# Mutating a minibinder against a bacterial Peptidase M15C domain-containing protein

A methionine stands out on a helix of our target, a bacterial Peptidase M15C domain-containing protein. Aromatic rings and lysine chains of the starting 86-residue minibinder gather around this nonpolar side chain, in a site otherwise rich in charges.

Target sequence: MTMFSKSHITPSVFDRIKGLSFKDNCTVPLDTLMYLTVPHYNFDNKTEAGEIIVNTAIADAVLDIFKELFEKRYPIEHIRLIDEYMADDDMSMEANNSSAFNFRTIAGTDRLSRHATGLAIDINPLYNPYVMGNVVQPQSGRPYVDRSLDFPHKITHDDDCFKAFSRHGFSWGGDWGDRKDYQHFEIAI

Starting binder: MYGFERLTDEELERIAERIREYFGDDVEVEIDYDKNFIKLYKDDKFRLGLKRRESDDGPISRLYRHIDDKTYVFIFDGDNVEIEEL

Predicted complex (target, then binder):
Amino acid sequence: MTMFSKSHITPSVFDRIKGLSFKDNCTVPLDTLMYLTVPHYNFDNKTEAGEIIVNTAIADAVLDIFKELFEKRYPIEHIRLIDEYMADDDMSMEANNSSAFNFRTIAGTDRLSRHATGLAIDINPLYNPYVMGNVVQPQSGRPYVDRSLDFPHKITHDDDCFKAFSRHGFSWGGDWGDRKDYQHFEIAI
Amino acid sequence: MYGFERLTDEELERIAERIREYFGDDVEVEIDYDKNFIKLYKDDKFRLGLKRRESDDGPISRLYRHIDDKTYVFIFDGDNVEIEEL
């Protein structure tokens, strides 16, 4: 079974992210990123080896969060580097992939996403969509926009995922005002 | 995108055919011509995307991908691709 671990970005990991999540114009120093292995329970209650890249400043906190979720058997379908989806956010979210580092701007703006510095993590995005007006991402997440409905994998303030992230100082996009990002946890450092 | 130049439809089709030959009926292969990469499905679920990467150091490049608990390396040499389970 894969163990919880952290390491700096090795040449072999860099080969996987170069030109994808770590774009040619990436302004983030490679030594500020940390590669984590995080076992998790999938939607079939089987363990899978997850991989995630985060900022070095939060690596220990993120390992502790995923250890808590693992102990609780919290279901996460996939934790794969977004590079396995060609660093395409829509495709990663449609596959219900939980991920963190991706050097990009916020859709429709020139501002860097918190994901661009590895300071944000998305969990089970298919069931926890981004919503702004009529925009829903991923599009297959439309059945899950109405959070008053009962459905599995919904992140709420009572959810073990929310509690684990909140105890470690992360804020939740589901608490935002004019838009909601129910998958999204980020931290200001 | 560094190392991921746009492929012709014919290049995508050759790569997709080789992937189908390797996985057989276990994996469904779909070409996204607009996004210019190949999508792999298993058990009616989208599993991964891939595209030939150009190499800095010679003709051969590698992409590592996961399907379920298995790791595969896709080894590109020009228009040819070989696939190995690790």

That methionine is the target's Met91, which forms a hydrophobic patch with Tyr85, Met86 and Ala95. Nearby, the target's Glu84 hydrogen-bonds to the binder's third and fourth strands. All structures here, and all judgments of whether binding rises, falls or holds, are computed rather than measured.

## Candidate 1: methionine 1 to phenylalanine, histidine 66 to tyrosine

Compared with the starting design, the binder carrying these mutations shows a large predicted loss of affinity. The binder's Met1 only grazes target Asp24, whereas its His66, on the fourth strand, lies against target Arg80 and hydrogen-bonds to Glu84. The variant cannot be placed reliably on the target, and neither mutation can be blamed alone.

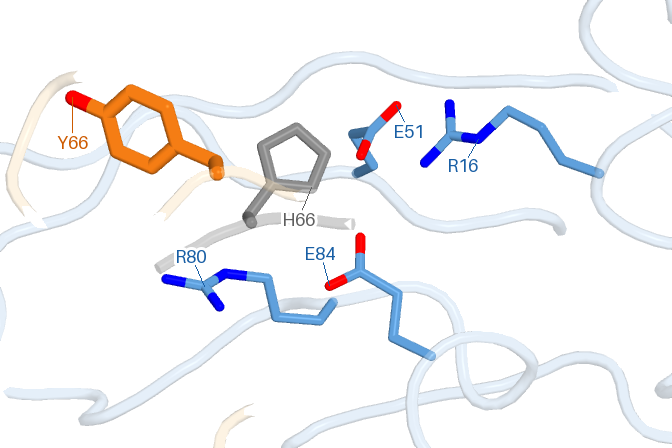
Histidine 66 to tyrosine, overlaid on the earlier pose, with the old side chain gray, the new one orange, and target Arg16, Glu51, Arg80 and Glu84 blue. The close-ups each come from a single predicted structure, whose polar contacts are dashed; the text counts only contacts that most of the models share.

## Candidate 2: glycine 49 to alanine

The alanine variant is predicted to bind better, and it becomes the running best. This third-strand position keeps its backbone hydrogen bond to target Glu84, while the added methyl meets target Tyr85 and Met91, probably filling a small hydrophobic gap. The binder's Arg47 also gains a backbone hydrogen bond to Tyr85.

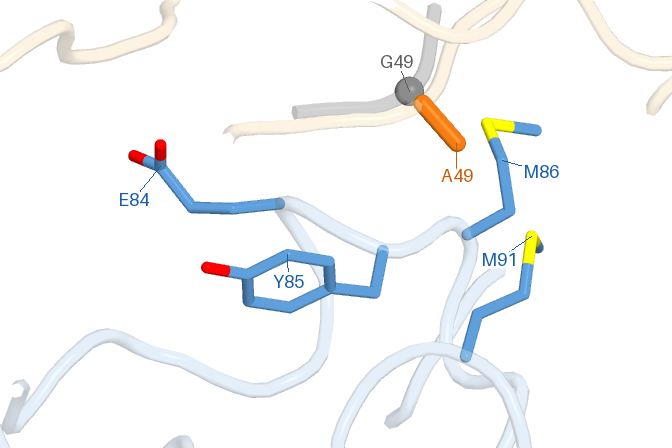
Glycine 49 to alanine, with target Glu84, Tyr85, Met86 and Met91.

## Candidate 3: arginine 47 to glutamate

Glutamate here is expected to make a far poorer binder than the running best. Arg47 holds target Tyr85 through its backbone, which glutamate could also do, yet no trustworthy complex emerges. The charge reversal may be unwelcome near acidic target residues such as Glu84.

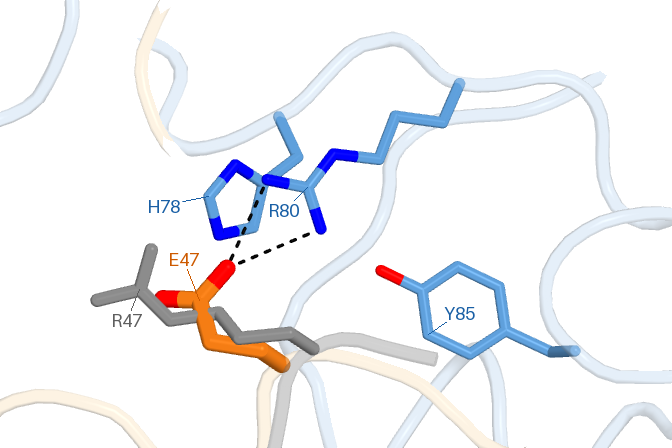
Arginine 47 to glutamate, with target His78, Arg80 and Tyr85.

## Candidate 4: lysine 51 to tyrosine, arginine 62 to lysine

In this variant, modelled recognition of the target is far poorer. The binder's loop residue Lys51 rests on target Met86, and its fourth-strand Arg62 just brushes target Asp15. A rigid ring may fit badly beside Met86, but the variant's placement is uncertain and the effects cannot be separated.

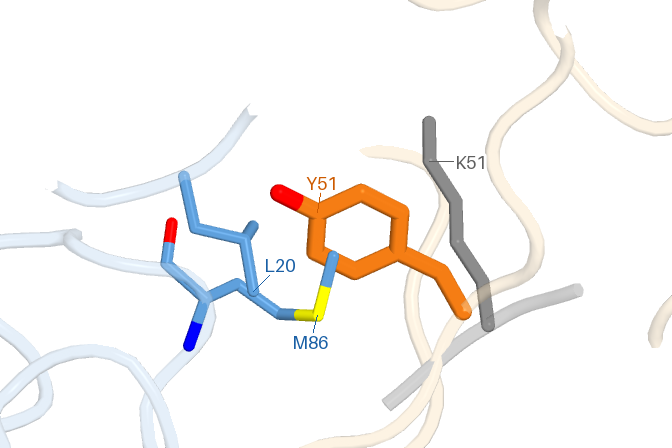
Lysine 51 to tyrosine, overlaid on the earlier pose, with target Leu20 and Met86.

## Candidate 5: tyrosine 2 to valine, phenylalanine 37 to tryptophan

With these mutations, the binder's computed hold on the target is much weaker. Beforehand, its Tyr2 leans on target Lys18, and its second-strand Phe37 covers target Met86 and Met91. Afterward, no convincing bound arrangement appears. Shrinking the first side chain, enlarging the second, or both could be responsible.

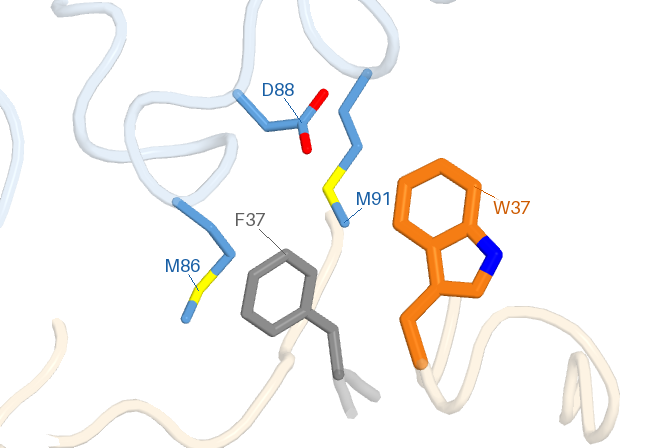
Phenylalanine 37 to tryptophan, with target Met86, Asp88 and Met91.

## Candidate 6: histidine 66 to phenylalanine

For this mutant, predicted binding is diminished. Phenylalanine keeps the backbone hydrogen bond to target Glu84 but loses histidine's side-chain bond and its packing against Arg80 and Glu84. Hydrogen bonds from binder Arg65 and Asp68 to those target residues also disappear. This charged corner seems to prefer a small polar ring.

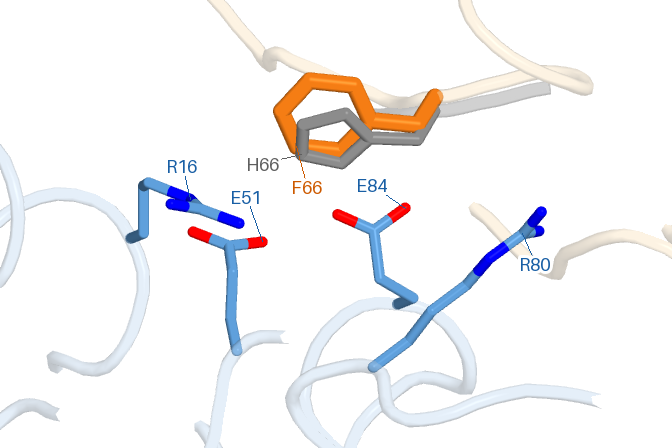
Histidine 66 to phenylalanine, with target Arg16, Glu51, Arg80 and Glu84.

## Candidate 7: phenylalanine 37 to valine, leucine 48 to isoleucine

In comparison to the running best, this binder shows a large gain in predicted affinity, and both mutations carry forward alongside Ala49. Val37 still touches target Met91 but no longer reaches Met86. Binder position 48 only skims target Glu84 and Tyr85, before and after. Both new residues are beta-branched, which suits strands, and valine may relieve crowding, but the credit belongs to the pair.

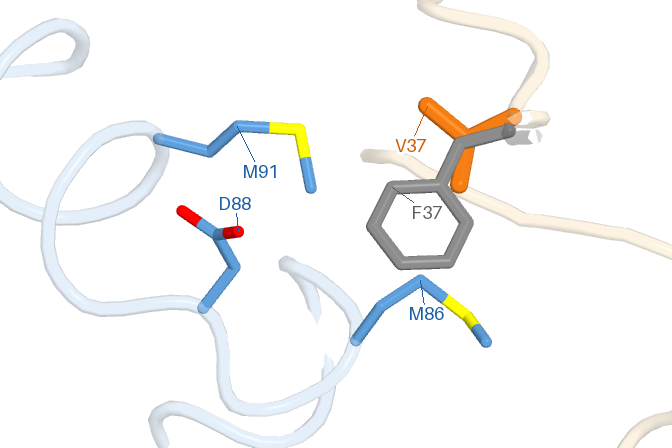
Phenylalanine 37 to valine, with target Met86, Asp88 and Met91.

## Candidate 8: valine 37 to leucine, arginine 47 to glutamate

This variant is predicted to bind far worse. It alters the binder residues at a packing contact with target Met91 and a backbone bond to Tyr85, and yields no dependable complex. Glu47 is already damaging alone in candidate 3, so we learn little here about leucine.

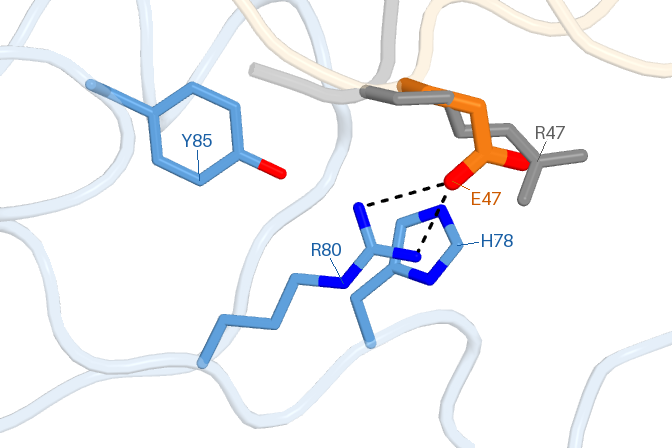
Arginine 47 to glutamate, with target His78, Arg80 and Tyr85.

## Candidate 9: leucine 50 to phenylalanine, histidine 66 to phenylalanine

Together, these phenylalanines are expected to make a far poorer binder than the running best. The binder's third-strand Leu50 hardly reaches target Met86, while its His66 engages target Arg80 and Glu84. The new contacts cannot be assigned. Phe66 carries a cost in candidate 6, and bulk at position 50 may add to it.

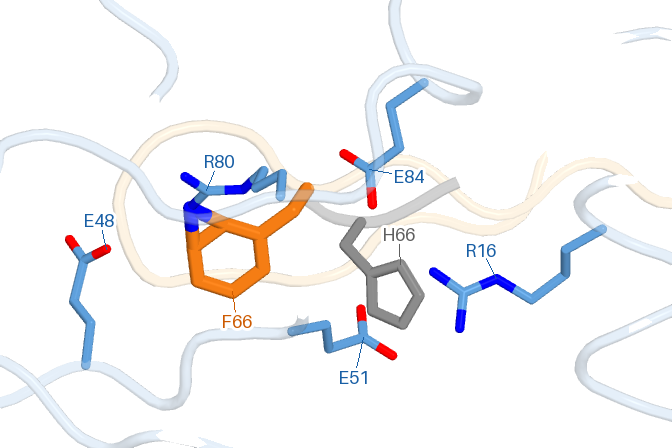
Histidine 66 to phenylalanine, with target Arg16, Glu48, Glu51, Arg80 and Glu84.

## Candidate 10: valine 37 to leucine

With leucine alone, modelled recognition is far poorer. Leu37 touches target Met91 and extends to Met86, as the original phenylalanine does. More contact is therefore not always better: we can infer that this position prefers a compact, beta-branched side chain.

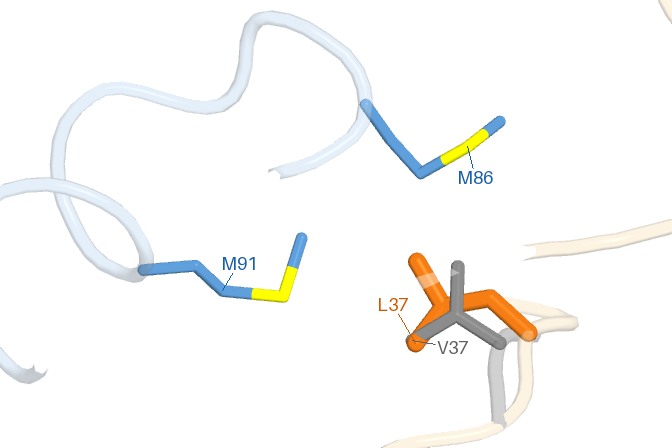
Valine 37 to leucine, with target Met86 and Met91.

## Candidate 11: aspartate 56 to glutamate

In the glutamate variant, the binder's predicted hold is much weaker. Its loop residue Asp56 scarcely reaches target Lys18. The longer Glu56 forms a salt bridge there but also approaches the like charge of target Asp24.

Elsewhere, binder Leu63 meets target Met86, and binder Arg47 meets target His78 while nearing the positive Arg80. The binder's Lys35 and Lys39 leave target Met91, and Lys35 loses its salt bridge to target Asp88. The repulsions and losses apparently outweigh the new contacts.

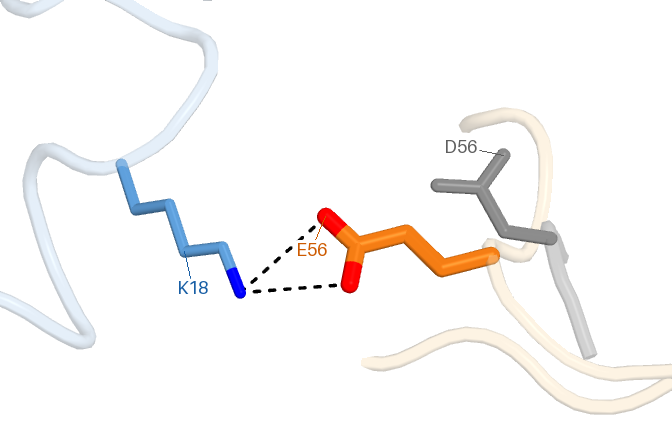
Aspartate 56 to glutamate, with the earlier binder overlaid on the new pose beside target Lys18.

## Candidate 12: alanine 49 to isoleucine, histidine 66 to arginine

For this double mutant, computed binding is sharply diminished, and no reliable binding geometry is found. Isoleucine may overfill the space that binder Ala49 occupies against target Tyr85 and Met91. Arginine would put a positive charge where His66 touches target Arg80. Either could explain the loss.

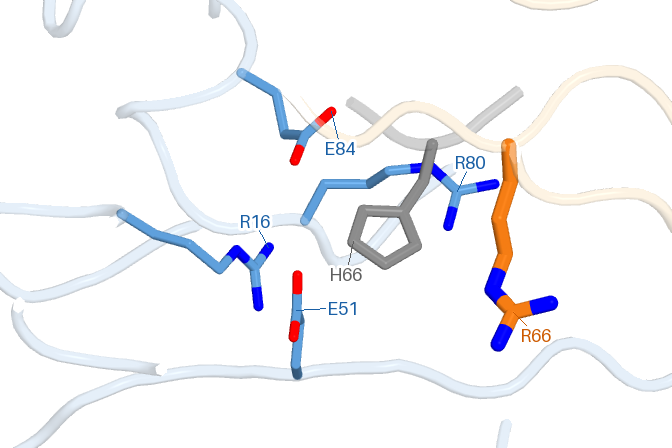
Histidine 66 to arginine, overlaid on the earlier pose, with target Arg16, Glu51, Arg80 and Glu84.

## Candidate 13: tyrosine 2 to leucine, lysine 39 to methionine

Relative to the running best, this binder shows a large loss of predicted affinity. Before mutation, its Tyr2 spreads over target Lys18, Gly19 and Asp24, and its second-strand Lys39 lies against target Met91. The variant's interface is too uncertain to read. Losing the aromatic ring may matter, as in candidate 5, but neither candidate isolates it.

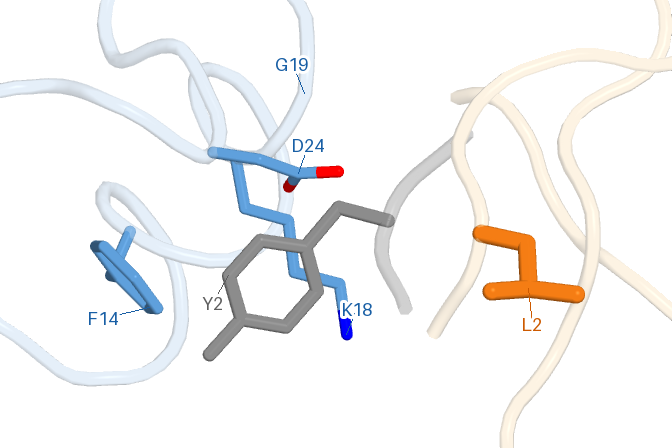
Tyrosine 2 to leucine, overlaid on the earlier pose, with target Phe14, Lys18, Gly19 and Asp24.

## Candidate 14: threonine 71 to histidine

The histidine variant is predicted to bind better and becomes the running best. Neither side chain at this fifth-strand position keeps steady contact with the target. Elsewhere, binder Ile48 settles against target Glu84, and binder Tyr64 against target Asp15. Meanwhile, binder Arg53 releases Asp15 and nears the target's positive Lys18, and binder His66 loses its side-chain bond to Glu84. These mixed shifts do not explain the gain.

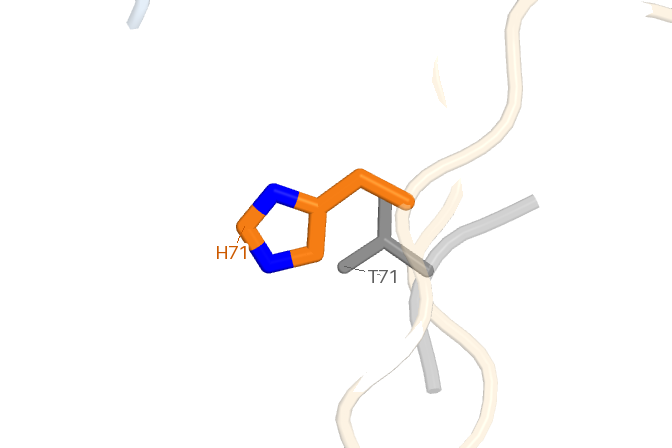
Threonine 71 to histidine, with no target residue close enough to draw.

## Candidate 15: phenylalanine 4 to tyrosine

Tyrosine here gives a binder expected to be on par with the running best, which keeps Phe4. Either ring in this loop rests on target Leu20 and Met86, so the hydroxyl seems tolerated without helping. Binder Arg53 shifts from target Lys18 back to Asp15, and binder Tyr2 loses contact with target Phe14.

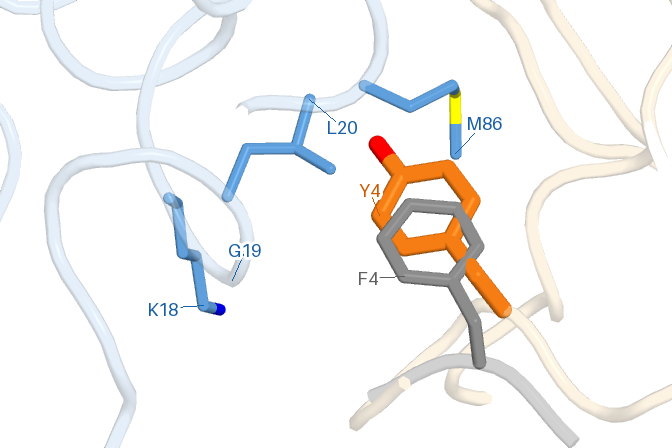
Phenylalanine 4 to tyrosine, with target Lys18, Gly19, Leu20 and Met86.

## Candidate 16: phenylalanine 4 to tyrosine, lysine 35 to histidine

In this variant, computed recognition is far poorer. Tyr4 again retains its packing. In another binder loop, His35 still touches target Met91 but lacks lysine's salt bridges to Asp88 and Asp90. Among other shifts, binder Phe46 loses its backbone bond to target Tyr85. Since Tyr4 alone is about neutral, the evidence points to position 35, where a shorter, mostly uncharged histidine probably serves the aspartates poorly.

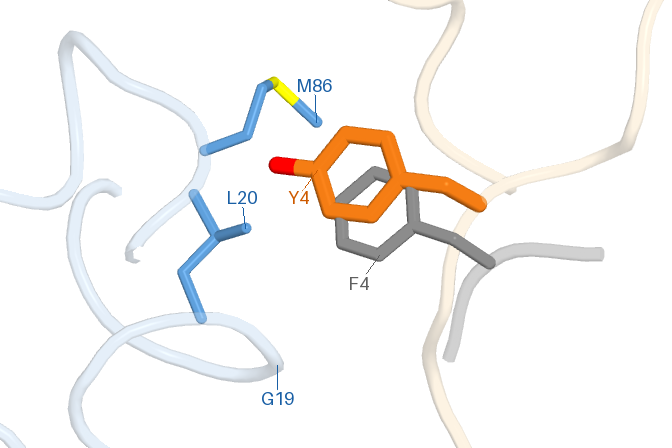
Phenylalanine 4 to tyrosine, with target Gly19, Leu20 and Met86.

## Candidate 17: arginine 65 to lysine

In the lysine variant, the binder's modelled hold is weaker. Both side chains at this fourth-strand position lie against target Glu84 and hydrogen-bond to the backbone of Asp83. Lysine even adds a bond to the Glu84 backbone, so the contacts do not account for the loss.

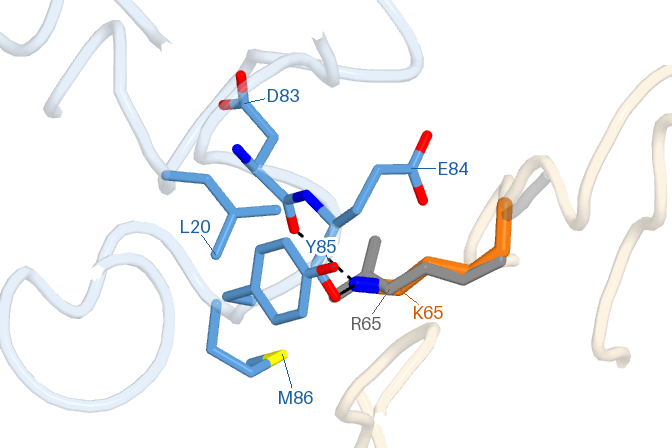
Arginine 65 to lysine, with target Leu20, Asp83, Glu84, Tyr85 and Met86.

## What this target wants from a binder

The overall best is candidate 14, predicted to bind far better than the start, with a confidently modelled interface. It combines glycine 49 to alanine, phenylalanine 37 to valine, leucine 48 to isoleucine and threonine 71 to histidine.

Final binder: MYGFERLTDEELERIAERIREYFGDDVEVEIDYDKNVIKLYKDDKFRIALKRRESDDGPISRLYRHIDDKHYVFIFDGDNVEIEEL

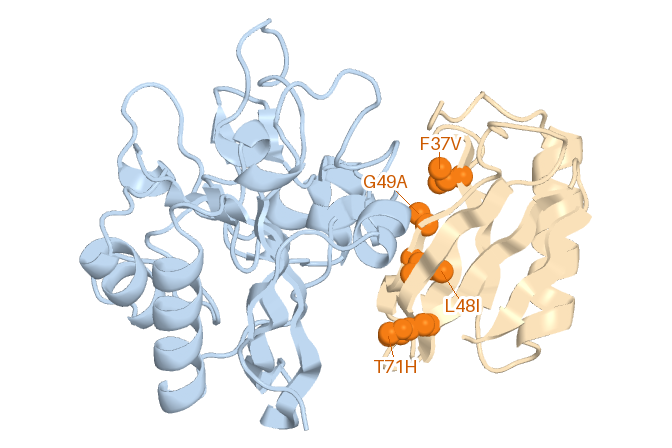
The final complex, with the target pale blue, the binder pale orange, and side chains that differ from the start as orange spheres.

Around the target's Met91 and Tyr85, the predictions favor small nonpolar binder residues: alanine at 49 and valine at 37, the latter introduced with Ile48. The binder's Phe46, never varied, covers the same patch, and backbone hydrogen bonds tie its strands to target Arg80, Glu84 and Tyr85. Against target Leu20 and Met86, binder position 4 accepts phenylalanine or tyrosine. Keeping Tyr2 is prudent, although it is never tested alone.

At the polar rim, the predictions favor binder Lys35 beside target Asp88 and Asp90, and binder Arg65 at target Asp83. They also favor binder His66, whose side chain ends up hydrogen-bonded to target Arg16 and Glu51, and binder His71, which seems to help indirectly. They argue against larger residues at binder position 37, a nonpolar ring at 66, glutamate at 47 or 56, and giving up the positive charge at 35.